Reshaping a Minibinder Against a Thioesterase Domain

The target is a thioesterase domain-containing protein from Pseudomonadota: MGYQVEEIGYGTARMRMPVDEQHLRPGGTVAGPALRGLADATMYAVVLGMVGPVELAVTTNLTCNFLRRPSMVDIVAEGRILKLGKRLAVGEVSLYSEGDPEPAAHVTATYSIPPESTE

The starting design is a 66-residue minibinder: SEEMMQEIALQVNKLQIRQEAGEYREKGGDEEKEKFLRDFLRWVVKNYPDSKKMIRELRELAKKLL

Structure prediction before any mutation:
């Protein structure tokens, strides 16, 4: 899936899903699974930027609210941390059709952070 | 999926190594930058031992940042 990480900040990430990925598979679903996948990837990037390289941060909960139909353009995702603990990260992602200030979807997600190997 | 997570990790690692190397340029510490880049690559090999793409691309990027 050509997801692109555009920015990593303190507790934030911006990602892009190019529109060409959505058109490579005629008849494929582009809205639901692709948006969910982009949000998942965005939260993973947020967590990696905050806690460093963790191999297996896994989503334990993800709720996606579809607010409007995305346009046939790149989708930009803006993720941010809401709560970061030792073993748990909670965050949100807003997904936009490029050029539209109104989000197409909003996601809340919880990730478990595996314990780091003790040395 | 694991492939997606590895690809995202590669892109995050690239952004992080660029940002950190840029900080050393302001300090003028080429020796510290080189040490940072070598330590980062050792860490990459330790944590992603089966990802030849990750190791190759980050080595290539580190060479460009020197």
């Amino acid at each position: 899936m050509g997801y692109q990480v555009e920015e990593i900040g303190y507790g934030t990430a911006r990602m892009r899903m190019p529109v060409d990925e959505q058109h490579l598979r005629p008849g494929g679903t582009v809205a639901g699974p692709a948006l969910r996948g982009l949000a998942d990837a965005t939260m993973y990037a947020v967590v990696l930027g905050m806690v460093g390289p963790v191999e297996l941060a896994v989503t334990t909960n993800l709720t996606c609210n579809f607010l409007r139909r995305p346009s046939m353009v790149d989708i930009v995702a803006e993720g941010r941390i809401l709560k970061l603990g030792k073993r748990l990260a909670v965050g949100e992602v807003s997904l936009y059709s490029e050029g539209d200030p109104e989000p197409a979807a909003h996601v809340t997600a919880t990730y478990s952070i595996p314990p780091e190997s003790t040395e | 999926s694991e492939e997606m997570m590895q690809e995202i990790a590669l892109q995050v690692n690239k952004l992080q190594i660029r940002q950190e190397a840029g900080e050393y340029r302001e300090k003028g510490g080429d020796e510290e930058k080189e040490k940072f880049l070598r330590d980062f690559l050792r860490w990459v090999v330790k944590n992603y031992p089966d990802s030849k793409k990750m190791i190759r691309e980050l080595r290539e990027l580190a060479k460009k940042l020197l």

The site combines target strand residues Q4 to I8 and M15, a helix bearing A41, Y44, A45 and L48, and nearby loops. From the binder's first helix, I8 rests against target M15, A41, Y44 and A45, and V12 against target V5, I8, A45 and L48. Binder Q11 hydrogen-bonds to the backbone of target Y3 and V5, while binder M4, M5 and L15 extend the contact. From the second helix, W43 reaches target P53.

All structures and binding outcomes here are computed rather than measured. Each round makes one or more swaps in the running best, which is initially the starting design.

Round 1 makes K27->E in the first helix, where the lysine has no stable contact with the target. As a result, much predicted affinity is lost. The variant cannot be placed reliably on the target. The charge reversal may disturb the binder's own electrostatics, but the contacts offer no explanation.

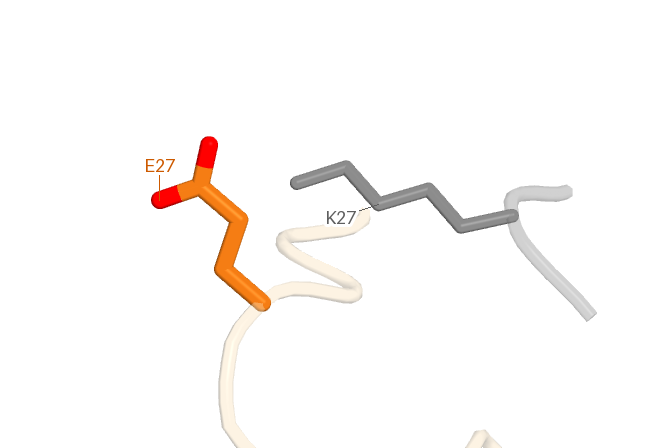
K27->E on the earlier pose, with the old side chain gray and the new orange; target residues, elsewhere blue, are too distant to appear. Each close-up shows one of several predicted models, with close polar atoms joined by dashes; the text goes by what most predictions agree on, which may be fewer bonds.

Round 2 makes M5->W, replacing a first-helix methionine that lies against target Y44. Placed in the running best, the swap shifts predicted binding unfavorably. No dependable bound arrangement emerges, perhaps because a rigid indole cannot follow the tyrosine's surface as flexible methionine does.

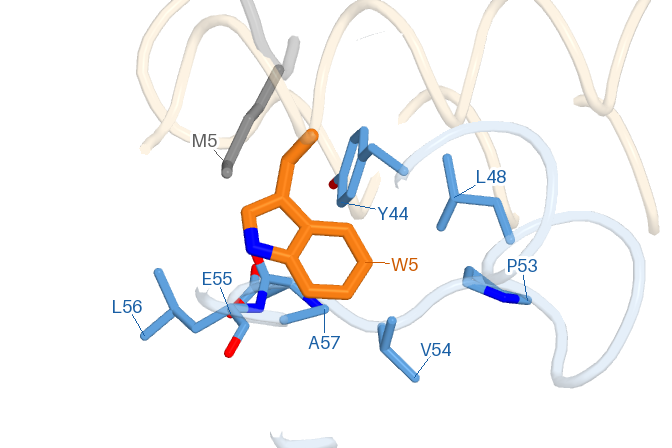
M5->W on the earlier pose, with target Y44, L48 and P53 to A57.

Round 3 makes M5->P at the same contact with target Y44. This swap within the binding region is predicted to disfavor binding, and the binder's placement is again uncertain. Proline lacks methionine's reach and restricts the helical backbone, so it too may fit the tyrosine poorly.

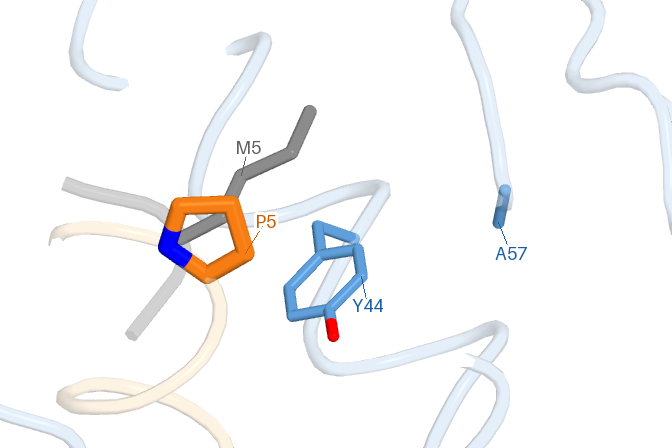
M5->P, with target Y44 and A57.

Round 4 makes L15->I/N47->Y. Binder L15 lies along target V5, E6 and E7, while N47, in the second helix, grazes target E55. Predicted affinity is neither appreciably gained nor lost, and the pair is dropped. Binder I15 meets target V5 and I8, and Y47 meets target P53. These contacts may simply substitute for the old ones, though opposing effects could also cancel.

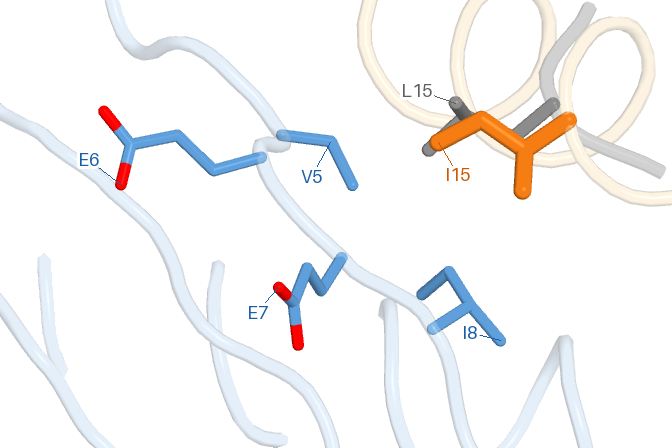
L15->I, with target V5, E6, E7 and I8.

Round 5 makes N13->F/Y24->L at two first-helix positions without a lasting target contact. Together they shift predicted binding favorably by a large margin, and both enter the running best.

Binder F13 now covers target L48 and P53, while L24 stays out of the interface. Binder Q16 and N47 gain hydrogen bonds to the backbone of target G49 and P53, respectively, and binder V44 also meets that proline, although binder I8 loses target A45. An aromatic ring bridging two nonpolar side chains is a plausible cause, but this round cannot separate the swaps.

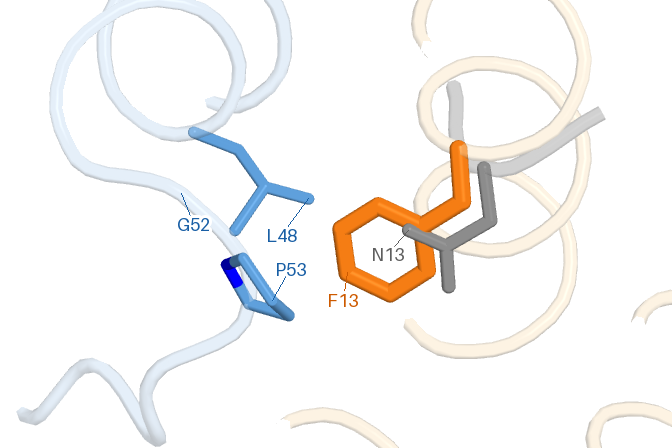
N13->F, with target L48, G52 and P53.

Round 6 makes Q11->D/Y48->F. Binder Q11 hydrogen-bonds to the backbone of target Y3 and V5, and Y48, in a binder loop, touches target P53. The pair strongly disfavors modelled binding and leaves no trustworthy picture of the complex. Aspartate is shorter than glutamine and lacks its hydrogen-bond donor, which could break the backbone pairing, but removal of the tyrosine hydroxyl may also matter.

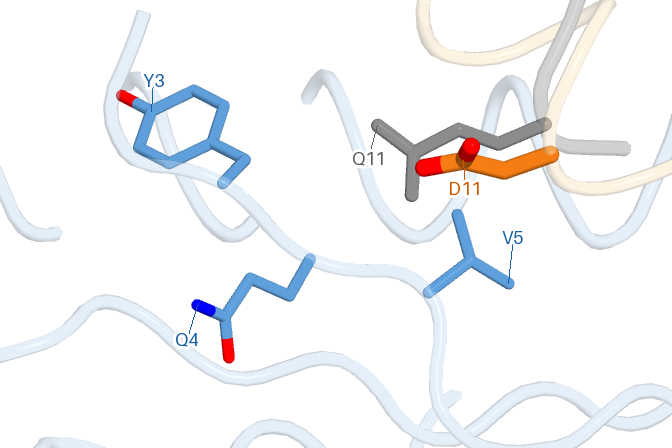
Q11->D, with target Y3, Q4 and V5.

Round 7 makes L15->K, where the leucine now touches target V5, E7 and I8. The resulting predicted affinity is about the same, so leucine stays. Lysine keeps those partners and adds target E6, including a backbone hydrogen bond. Binder M4 also reaches target M1, and binder Y48 reaches target V54. Lysine's hydrocarbon stem probably stands in for leucine, while the added contacts bring no clear benefit.

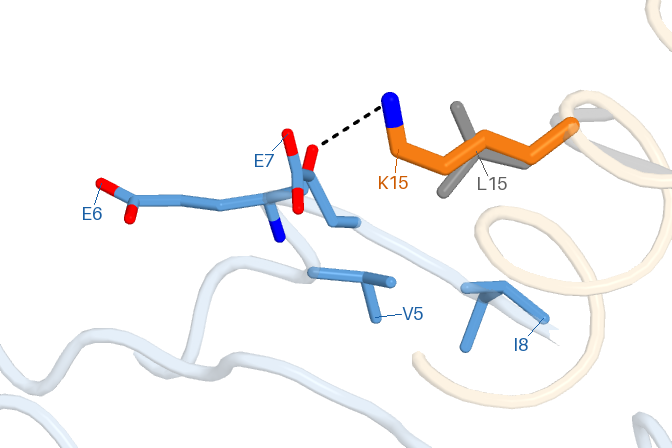
L15->K, with target V5, E6, E7 and I8.

Round 8 makes Y48->W at the binder loop position that rests on target P53. In the running best, it shifts computed binding unfavorably. Tryptophan spreads across target P53, V54 and E55, and binder M4 gains target M1. However, binder N47 loses its hydrogen bond to the target P53 backbone and its contact with V54, suggesting that the larger ring displaces a useful neighbor.

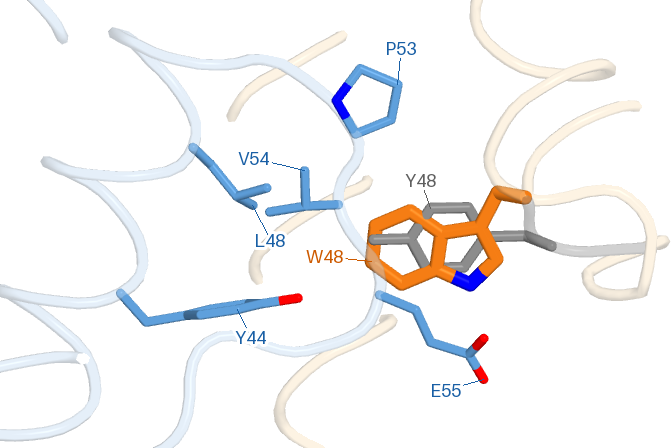
Y48->W, with target Y44, L48, P53, V54 and E55.

Round 9 makes F40->G, replacing a second-helix ring that leans on target P53. The swap is predicted to disfavor binding. Glycine makes no lasting contact, binder F13 and V44 lose the proline too, and binder N47 loses its hydrogen bond there, although binder I8 regains target A45. The phenylalanine probably supports the whole cluster, and glycine may also loosen the helix.

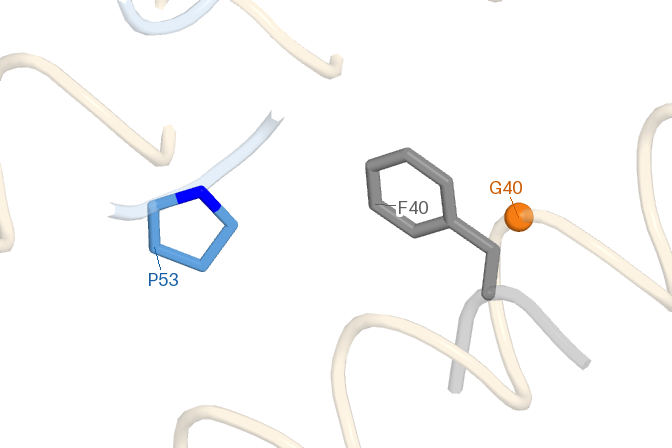
F40->G, with target P53.

Round 10 makes K46->R in the second helix, where the lysine has no consistent target partner. As a result, predicted affinity is lost. Arginine finds no partner either, but the binder shifts, separating its V44 from target P53 and its N47 from the P53 backbone and V54. Those losses may explain the decline, though why so conservative a swap moves the binder is unclear.

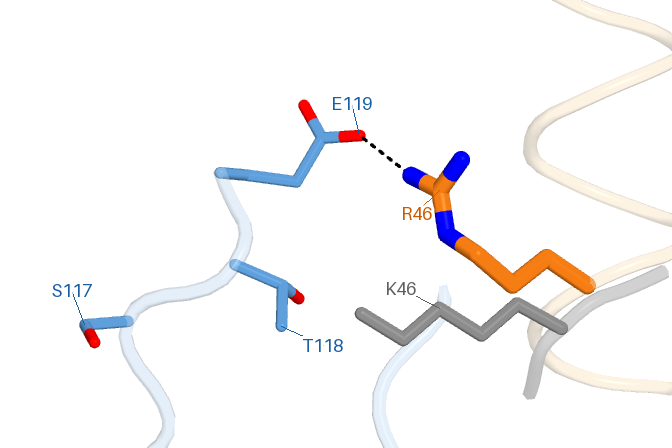
K46->R, with target S117, T118 and E119.

Round 11 makes Q16->I, replacing a first-helix glutamine that hydrogen-bonds to the backbone of target G49. Placed in the running best, it shifts predicted binding favorably and is kept. Isoleucine only brushes target L48 and G49, so the contacts explain little. One possibility is that the old hydrogen bond did not repay the cost of stripping water from the amide.

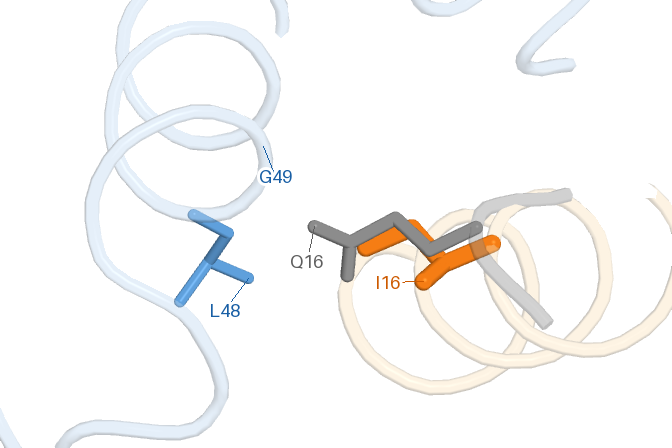
Q16->I, with target L48 and G49.

Round 12 makes W43->R in the second helix, where tryptophan lies over target G52 and P53. This swap favors modelled binding and joins the running best.

Arginine preserves both contacts, hydrogen-bonds to the backbone of target V51 and forms a salt bridge with target E116. Binder K46 gains a hydrogen bond to the target S117 backbone, and binder A9 meets target Y44. Binder N47 adds a hydrogen bond to target E116 while giving up its packing against P53. Arginine likely suits this spot because its stem covers the loop while its charged tip serves the polar groups beyond.

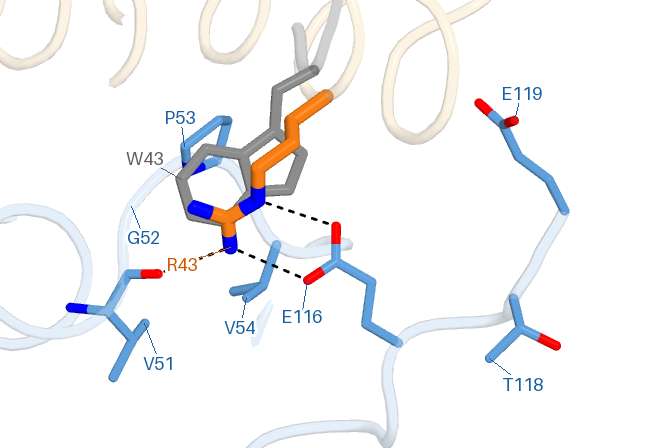
W43->R, with target residues including V51, G52, P53 and E116.

Round 13 makes F13->G at the ring that spans target L48 and P53. The result is a large loss of predicted affinity. Glycine holds neither partner, and binder A9, N47 and Y48 lose interactions with target Y44, E116 and V54, respectively. This single swap supports the inference that the ring's bulk helps seat both helices.

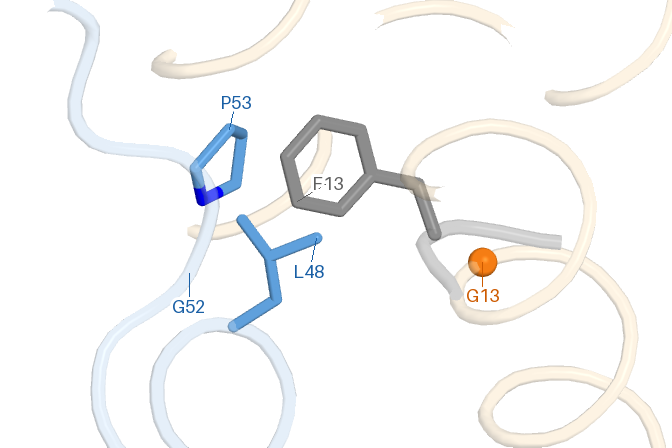
F13->G, with target L48, G52 and P53.

Round 14 makes M4->I/A9->M in the first helix, where M4 touches target Y3 and A9 touches target Y44. In the running best, the pair shifts predicted binding very unfavorably. Binder I4 contacts target M1 and Y3, and M9 contacts target Y44 and L48, but binder I8 loses Y44. The longer side chain at position 9 may crowd the interface, although neither swap is tested alone.

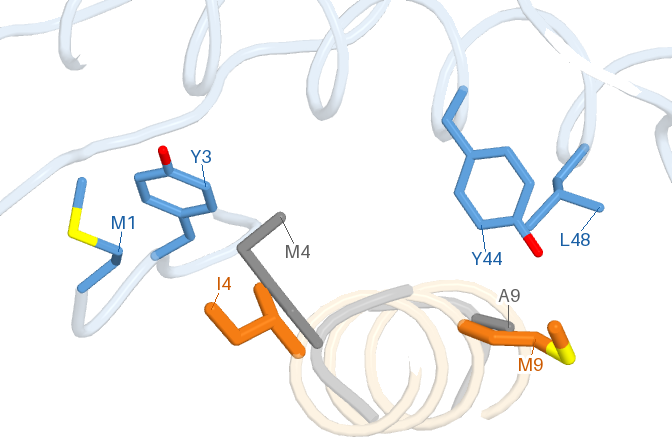
M4->I/A9->M, with target M1, Y3, Y44 and L48.

Round 15 makes E26->K at a first-helix position with no regular target contact. Its influence on predicted binding is roughly neutral, and it is not kept. Lysine also stays clear of the target, so this position seems to tolerate either charge, unlike its neighbor at 27.

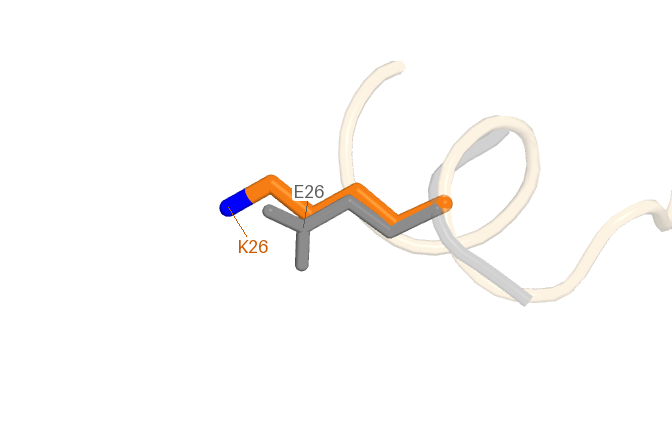
E26->K, with no target residue near enough to be drawn.

Round 16 makes M4->V at the binder's contact with target Y3. Computed affinity is essentially neither gained nor lost, and methionine remains. Valine still reaches the tyrosine, suggesting that a modest nonpolar side chain is enough at this end of the helix.

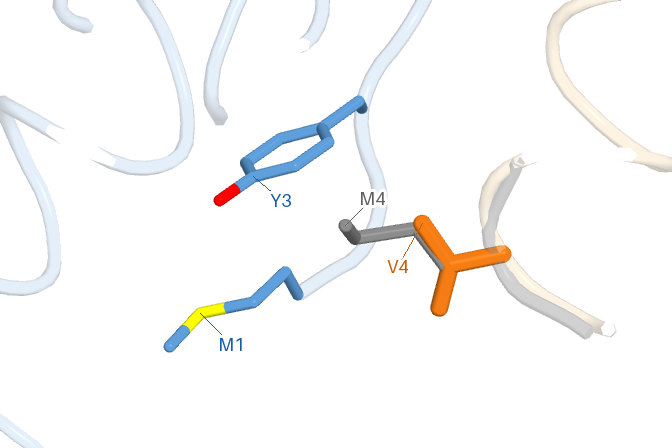
M4->V, with target M1 and Y3.

Round 17 makes I8->R in the binder, where isoleucine sits among target M15, A41 and Y44. Introduced into the running best, it sharply weakens predicted binding. Arginine forms a salt bridge with target D40 and keeps A41 and Y44, but loses M15. Binder M4 and M5 lose their target tyrosines and Q11 its hydrogen bond to target V5, while binder Y48 gains target E55. Accommodating a long, charged side chain probably unseats the start of the helix.

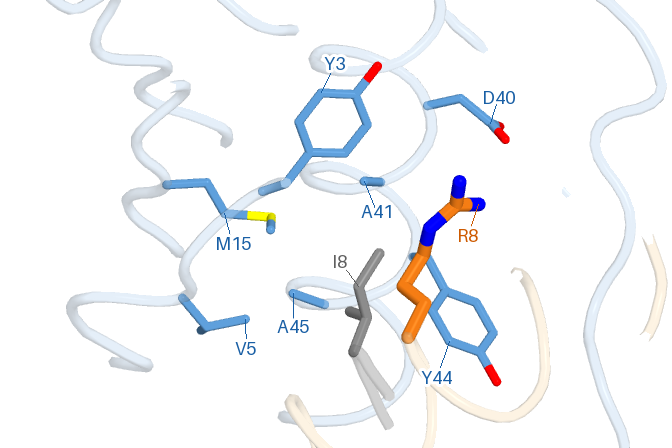
Binder I8->R, with target residues including M15, D40, A41 and Y44.

Round 18 makes I8->E, replacing the same isoleucine against target M15, A41 and Y44. This swap is predicted to disfavor binding. Glutamate touches target Y3 and A41 but no longer M15 or Y44. Since both charges fare worse than isoleucine, this patch appears to prefer a nonpolar partner.

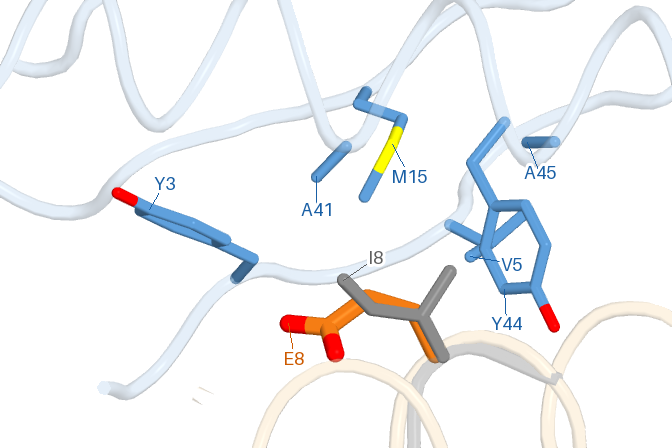
Binder I8->E, with target residues including Y3, M15, A41 and Y44.

The overall best design carries N13->F/Q16->I/Y24->L/W43->R and is predicted to bind far better than the start, with a confidently modelled interface: SEEMMQEIALQVFKLIIRQEAGELREKGGDEEKEKFLRDFLRRVVKNYPDSKKMIRELRELAKKLL

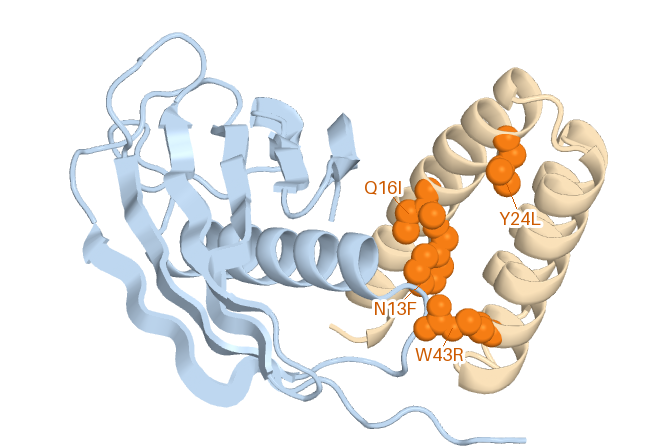
The final complex, with the target pale blue, the binder pale orange and the changed side chains as orange spheres.

Against this target, the predictions favor a first helix with a nonpolar face: isoleucine at 8 against target M15, A41 and Y44, phenylalanine at 13 across target L48 and P53, and methionine at 5 beside target Y44. Binder V12 sits centrally but is untested. Isoleucine is preferred to glutamine at 16, while positions 4 and 15 allow some variety. Glutamine at 11, for backbone hydrogen bonds, and a small residue at 9 also look worth keeping, though that evidence comes from paired swaps.

From the second helix and its adjoining loop, the predictions favor surrounding target P53 with binder F40, V44 and Y48, with N47 bonding to its backbone and R43 reaching target E116. They disfavor charge at binder position 8, glycine at 13 or 40, proline or tryptophan at 5, tryptophan at 48 and, for less clear reasons, glutamate at 27 or arginine at 46. Above all, they favor side chains that fit their own patch while leaving their neighbors' main contacts intact.